The starting design is a nanobody set against a nuclear transport factor 2 family protein from Phycisphaeraceae, or possibly one domain of it. Every structure and binding verdict here is computed, not measured.

Target: MIGALKDGRFVEGMEEFYADDVINEEPTGARTEGKATLIENEKQVIANVATYHGIDIKSFGVGSDDGNGNGVTFAEYKLTIDMKDGSRFNPDQVQVTRWEAGKAKHVTFYYNPQY

Starting nanobody: QVQLVESGGGLVQAGGSLRLSCAASGRTVSKLTIGWFRQAQGKEREFVATIRWKGGITYYTNSVKGRFTISRDDATNTVYLQMNSLKPEDTAIYYCAAVEKISFRPQKYPNEYDYWGQGTQVTVSS

Co-folded model of the target and the binder:
Amino acid sequence: MIGALKDGRFVEGMEEFYADDVINEEPTGARTEGKATLIENEKQVIANVATYHGIDIKSFGVGSDDGNGNGVTFAEYKLTIDMKDGSRFNPDQVQVTRWEAGKAKHVTFYYNPQY
Amino acid sequence: QVQLVESGGGLVQAGGSLRLSCAASGRTVSKLTIGWFRQAQGKEREFVATIRWKGGITYYTNSVKGRFTISRDDATNTVYLQMNSLKPEDTAIYYCAAVEKISFRPQKYPNEYDYWGQGTQVTVSS
């Protein structure tokens, strides 16, 4: 999943790693259910990206791991994206991923949404 | 605090057009993300369109793409929803909503918005 983020291949990462019934939560209050909906939303974002500058991965942690593909991971990173309208999105953020059977089942992002 | 007042609703024949207005006070619309939501009788509020305050990126629900246009007029502190080619399934109470939070992702959910207007009825007859 981190490799797709590094290359800016966000949709491909979702297709490979997200469960079909994944839940995504944003600090804006958004709660999106379903991989297909998340991919559709991400394509809309990508259509408005001028430049993806990359990702600065700061820290990675494992909160739990039962050895059967179930567990929790924490990724601390900073993306830097310039949008076609001239705005920039580059908050520090933490991604918490809850894994079930090797697929991301619940993904929560923590960042300052007044960015 | 931000106050929002919708206007421009009414009864229109299928295929017709309406323009909704969302007049804001208490904060300039150039510092607010503004969304339009609608609620048909017996249904939950659903996302229609949103405009980000930084740069004016817009997002639309699929059923209105190509027919509805959201726009912002900083001089009058008003956001508009131009609705063309109206269909009976567009019948609903339309709500304007606002928030100071910003994301590069679409803000499509009602709980992402802190301020709400009282709504304006749009009825599309067949």
């Amino acid at each position: 999943m981190i490799g797709a983020l590094k290359d800016g291949r966000f949709v491909e990462g979702m297709e490979e790693f997200y469960a079909d019934d994944v839940i995504n939560e944003e600090p804006t209050g958004a709660r999106t259910e379903g991989k297909a909906t998340l991919i559709e939303n991400e394509k809309q974002v990508i259509a408005n990206v001028a430049t993806y500058h990359g990702i600065d991965i700061k820290s990675f942690g494992v909160g739990s791991d039962d050895g059967n593909g179930n567990g929790v991971t924490f990724a601390e990173y900073k993306l830097t994206i310039d949008m076609k309208d001239g705005s920039r999105f580059n908050p520090d953020q933490v991604q918490v991923t809850r894994w079930e059977a090797g697929k991301a089942k619940h993904v929560t992002f923590y960042y300052n949404p007044q960015y | 605090q931000v106050q929002l007042v919708e206007s421009g609703g009414g009864l229109v024949q299928a295929g017709g057009s309406l323009r909704l207005s969302c007049a804001a006070s208490g904060r300039t619309v150039s510092k607010l993300t503004i969304g339009w939501f609608r609620q048909a009788q017996g249904k939950e509020r659903e996302f229609v369109a949103t405009i980000r305050w930084k740069g004016g990126i817009t997002y639309y629900t699929n059923s209105v793409k190509g027919r509805f246009t959201i726009s912002r007029d900083d001089a009058t502190n008003t956001v508009y929803l131009q609705m063309n080619s109206l269909k009976p399934e567009d019948t609903a109470i339309y709500y304007c909503a606002a928030v100071e939070k910003i994301s590069f992702r679409p803000q499509k959910y009602p709980n992402e918005y802190d301020y709400w207007g009282q709504g304006t009825q749009v009825t599309v007859s067949s």

Numbering runs sequentially along each chain rather than following an antibody scheme. The nanobody's CDR2 sits against the target's Q44, N48 and M83–S87 stretch. CDR3 spans a wider area, touching the target's E26–T32 strands and loop, the helix around V45, and the tail near P113. Each round mutates the working design, the nanobody that has fared best so far.

## Round 1: G55K

G55 in CDR2 only grazes the target's D85. Against the target, G55K is predicted to perform far worse than the working design, with no reliable pose. A lysine near aspartate looks attractive, but this turn may need glycine's backbone freedom.

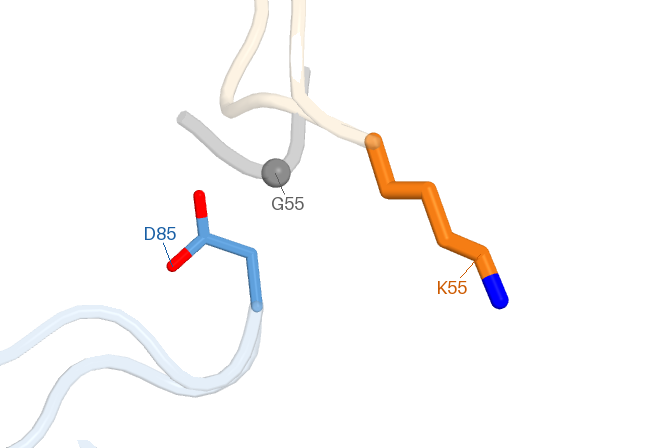
G55K beside the target's D85, with the old side chain gray, the new one orange and target residues blue. These views use one predicted model apiece and draw its polar contacts as dashes; a bond that most other predictions lack is treated as absent in the text.

## Round 2: R105L

R105 in CDR3 forms salt bridges with the target's E26 and E42 and packs against V45. Under R105L, the modelled interaction is strongly disfavoured, and no convincing pose emerges. Leucine probably leaves both carboxylates without a polar partner.

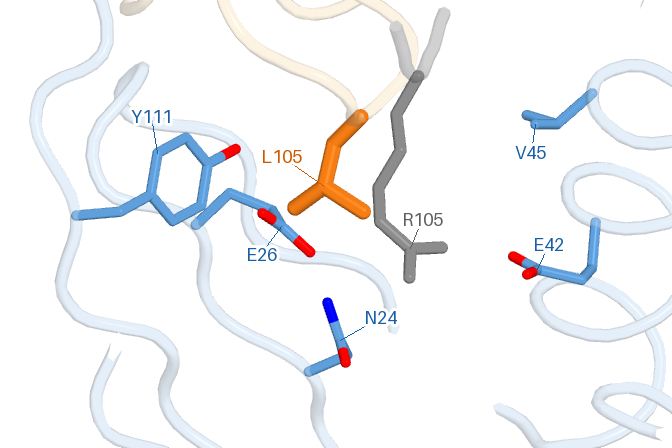
R105L, overlaid on the earlier pose, with the target's E26, E42 and V45.

## Round 3: K54R, I57R, P106H and Y109F

In CDR2, K54 touches the target's S87, and I57 rests on N48, M83 and D85. In CDR3, P106 brushes the target's helix, while Y109 lies along A30–T32 and hydrogen-bonds to T32. Together, the mutations are a large predicted loss for binding. The pose becomes uncertain, and no single change can be blamed.

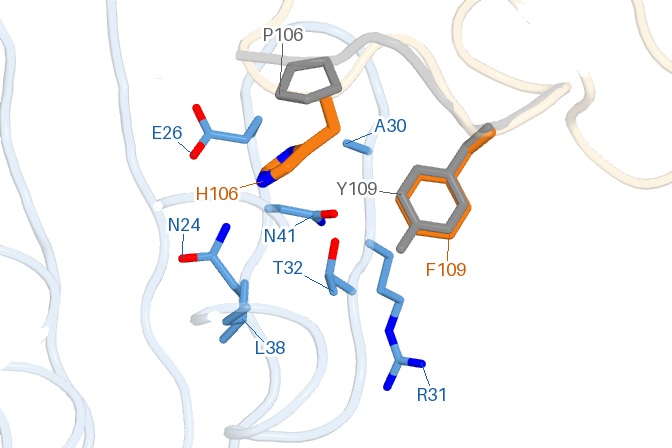
Y109F and P106H, overlaid on the earlier pose, with the target's A30–T32, L38 and N41.

## Round 4: N111Y

N111 in CDR3 sits against the target's G29 and hydrogen-bonds to its backbone. N111Y is predicted to do far worse than the working design and finds no dependable pose. A bulky ring may not fit where a small amide meets the backbone.

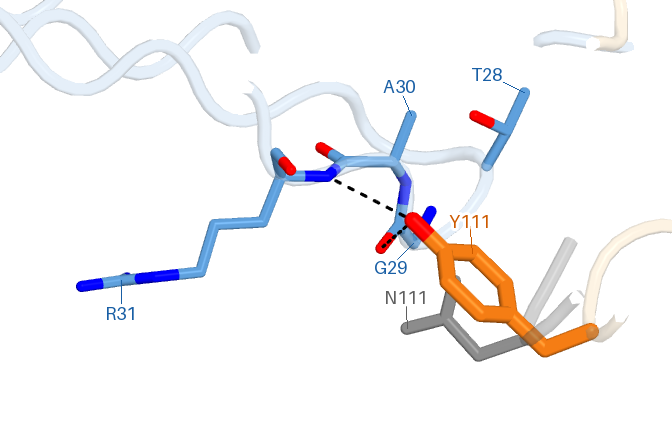
N111Y beside the target's T28–R31.

## Round 5: K101P, F104L, Y109L and E112Q

All four lie in CDR3. K101 touches the target's P113, F104 nestles against V45, M83 and F89, Y109 covers A30–T32, and E112 hydrogen-bonds to T28. With this set, binding is expected to be strongly disfavoured, and the placement is unresolved. Shrinking two aromatics could cost packing, though their effects cannot be separated from the others.

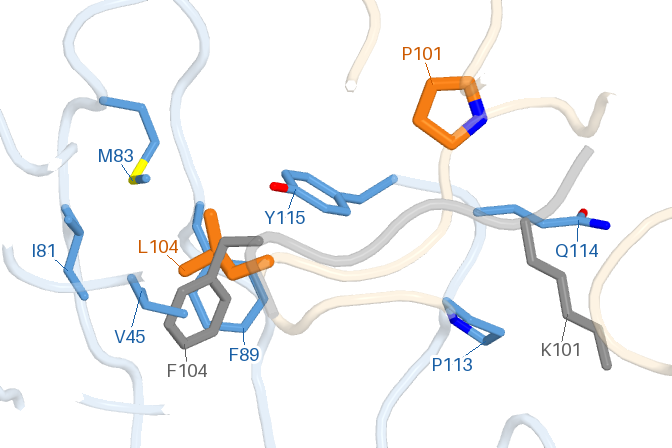
F104L and K101P with the target's V45, M83, F89 and P113.

## Round 6: K54L

The nanobody's K54 leans on the target's S87. K54L is a large computed loss, again without a trustworthy pose. This polar patch, with the target's D85 close by, may prefer a positive side chain. The starting design remains the working design.

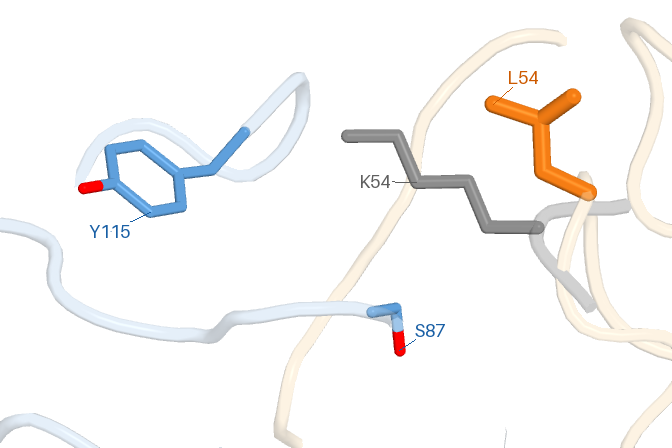
K54L, overlaid on the earlier pose, with the target's S87 and Y115.

## Round 7: S103G

S103 in CDR3 hydrogen-bonds to the target's Y111. The S103G variant is predicted to outperform the working design, and replaces it. Glycine barely reaches the target's F89, and neighbouring I102 loses its backbone hydrogen bond to P113 and its packing on Y115. The contacts do not explain the gain, though a more flexible loop might.

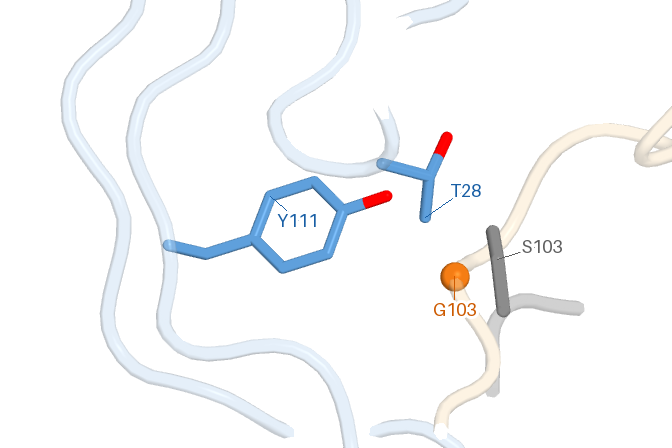
S103G with the target's T28 and Y111.

## Round 8: G56T

G56 in CDR2 makes glancing contact with the target's D85. Under G56T, the modelled interaction is favoured, so the mutation joins the working design. Threonine hardly touches D85 either, but the nanobody's K54 now packs against it. The benefit may come indirectly, from steadying the loop.

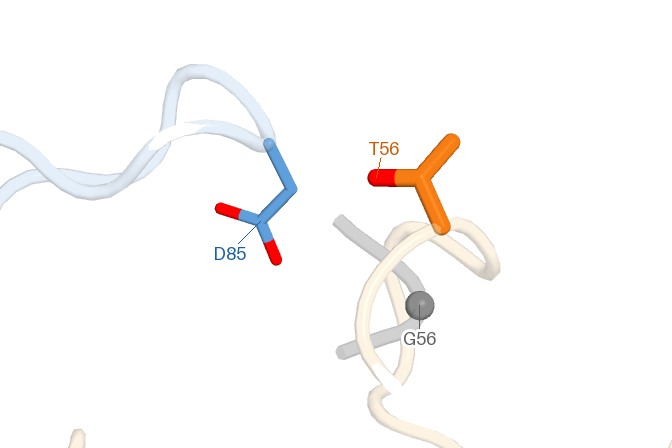
G56T beside the target's D85.

## Round 9: R105Y

The nanobody's R105 still pairs with the target's E26 and E42. R105Y is a large predicted loss for binding, leaving no credible pose. In this setting, tyrosine apparently cannot make up for the salt bridges.

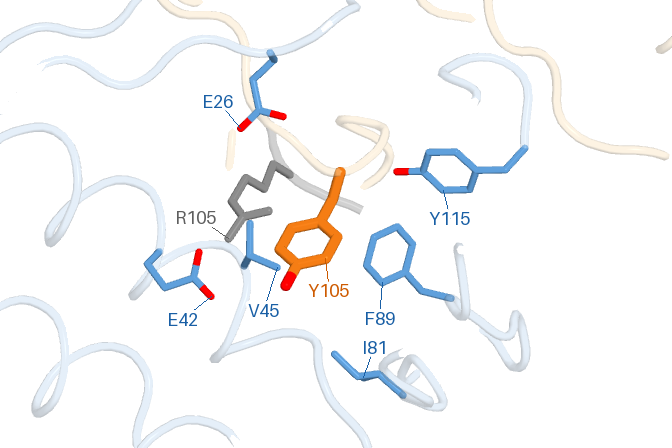
R105Y with the target's E26, E42 and V45.

## Round 10: L32F, F104W, R105Y and Y109H

L32 in CDR1 has no consistent target contact. F104 packs against the target's V45, I81, M83 and F89, R105 bridges E26 and E42, and Y109 lies along A30–T32. The combination is predicted to perform better than the working design, and all four mutations carry forward.

W104 gives up the target's M83 but reaches F10 and E42, hydrogen-bonding to E42 and, through its backbone, to Y111. Y105 packs against the target's E26, L38, N41 and E42, and also hydrogen-bonds to E42. H109 keeps only the A30 contact, while F32 skims the target's Y115. Nearby, the nanobody's K101 and I102 gain packing.

R105Y alone was a predicted loss, so its effect depends on its companions. Perhaps tryptophan helps seat the tyrosine, but this round cannot assign credit.

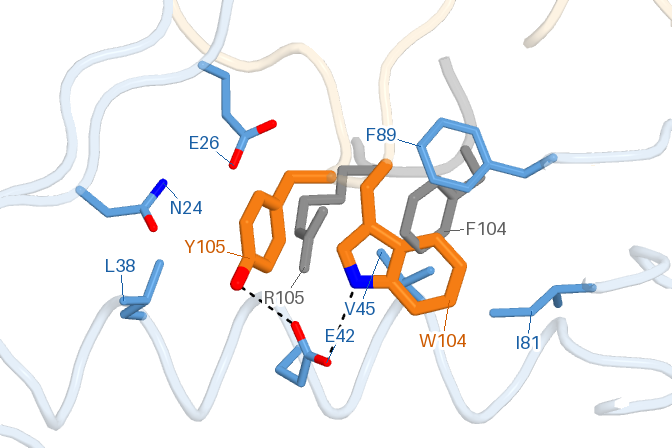
F104W and R105Y with the target's E26, L38, E42, V45, I81 and F89.

## Round 11: H109R

The nanobody's H109 rests on the target's A30. With H109R, the computed interaction is disfavoured, so histidine stays. Arginine hydrogen-bonds to the backbone of the target's G29, but the nanobody's N111 loses its own bond there, and K108 loses one to the target's N41. The longer side chain seems to disrupt more than it adds.

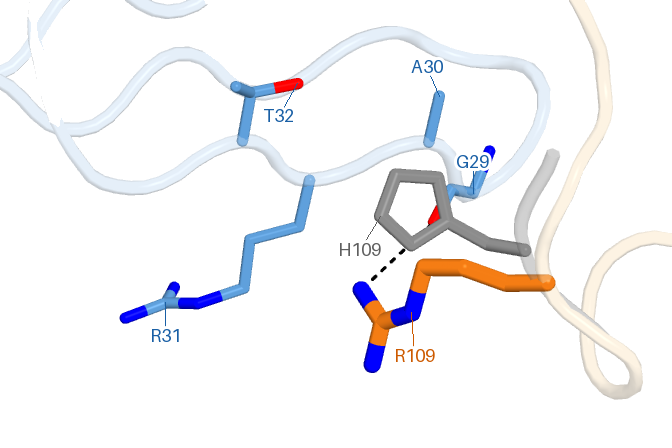
H109R beside the target's G29–T32.

## Round 12: K54M

The nanobody's K54 now touches both D85 and S87 on the target. K54M is a large predicted loss. Methionine finds no steady contact, the pose shifts, and the nanobody's K101, I102 and W104 all lose packing. Since methionine roughly matches lysine's shape, the missing charge is a likely cause.

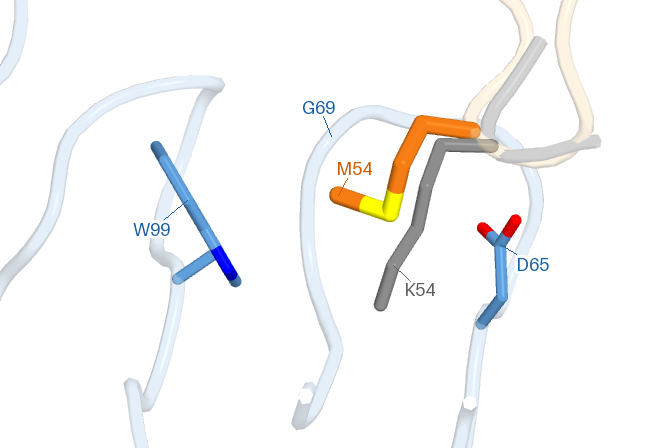
K54M, with the old binder overlaid on the new pose, and the target's D65, G69 and W99.

## Round 13: K54F

This round puts an aromatic ring in place of the same lysine, against the target's D85 and S87. K54F is predicted to fare far worse than the working design. Phenylalanine keeps the S87 contact but loses D85. Like leucine and methionine, it offers nothing to complement an acidic neighbour.

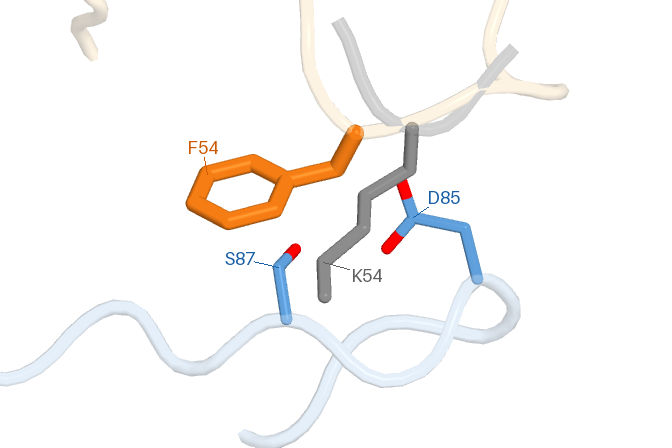
K54F with the target's D85 and S87.

## Round 14: I102P

In the working design, I102 in CDR3 again shares a backbone hydrogen bond with the target's P113 and packs against Y115. Under I102P, binding is expected to be strongly disfavoured. Proline only brushes Y115, and the nanobody's K101 loses the target's T28 and P113. Proline has no backbone NH to donate, and its rigid ring may also distort the loop.

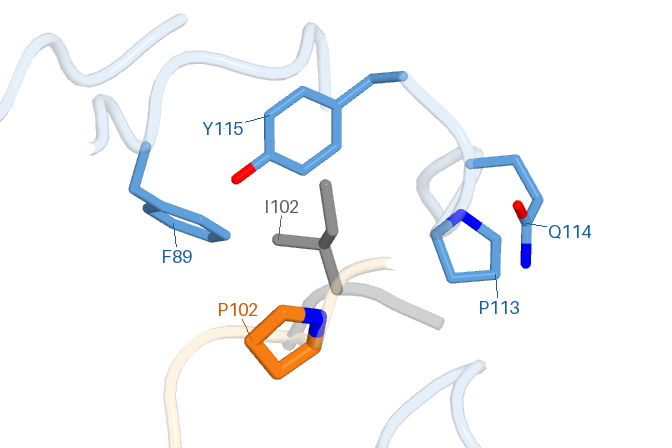
I102P with the target's F89 and P113–Y115.

## Round 15: Y59R

Y59 in CDR2 lies against the target's Q44 and hydrogen-bonds to N48. Y59R is a large computed loss, with no settled pose. Arginine can hydrogen-bond too, but probably cannot replace a flat ring resting on the helix.

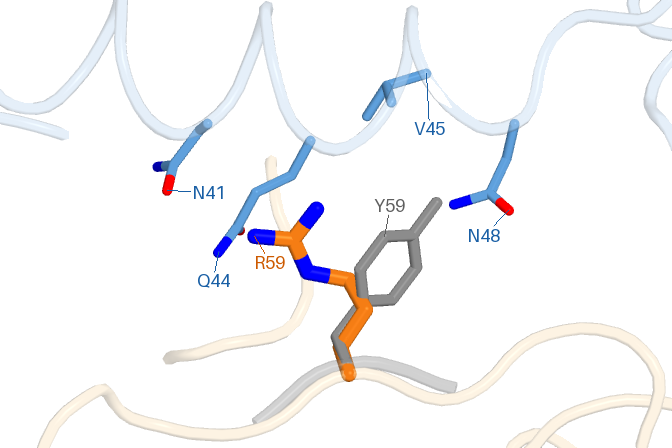
Y59R, overlaid on the earlier pose, with the target's N41, Q44, V45 and N48.

## Round 16: Y105R

This mutation restores the original arginine where the nanobody's Y105 meets the target's E26, L38, N41 and E42. Y105R is predicted to perform worse than the working design, so tyrosine stays. Both salt bridges return, and Y59 and W104 gain some packing. However, W104 loses its hydrogen bonds to the target's E42 and Y111, and N111 loses its bond to G29. This supports the idea that W104 and Y105 work as a pair.

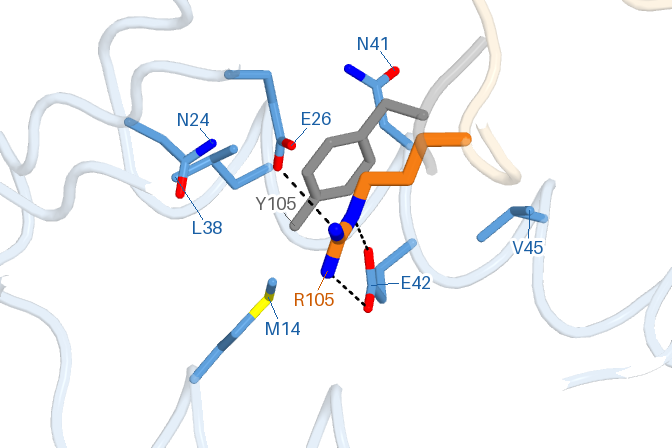
Y105R with the target's E26, L38, N41, E42 and V45.

## What this target wants

The best design overall comes from round 10 and carries L32F, G56T, S103G, F104W, R105Y and Y109H. It has a confidently modelled interface and is predicted to bind far better than the start.

Final nanobody: QVQLVESGGGLVQAGGSLRLSCAASGRTVSKFTIGWFRQAQGKEREFVATIRWKGTITYYTNSVKGRFTISRDDATNTVYLQMNSLKPEDTAIYYCAAVEKIGWYPQKHPNEYDYWGQGTQVTVSS

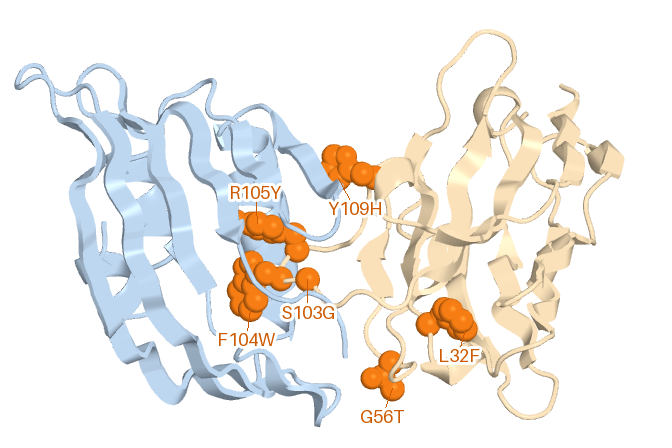
The final complex, with the target pale blue, the nanobody pale orange and side chains that differ from the start as orange spheres.

The predictions favor a CDR3 built around a large aromatic at 104, packed among the target's F10, V45, I81 and F89. Position 105 needs to offer the target's E42 a polar partner: arginine suits the F104 designs, while tyrosine does better in the final setting with W104. Around this core, the models prefer glycine at 103, isoleucine over proline at 102, and a compact hydrogen-bonding residue at 111 facing the target's G29.

In CDR2, they favor lysine at 54, glycine at 55 and threonine at 56 near the target's D85, with tyrosine at 59 against the helix. They argue against hydrophobic replacements at 54, leucine at 105, a bulky ring at 111, and new positive charges at 55, 59 or 109.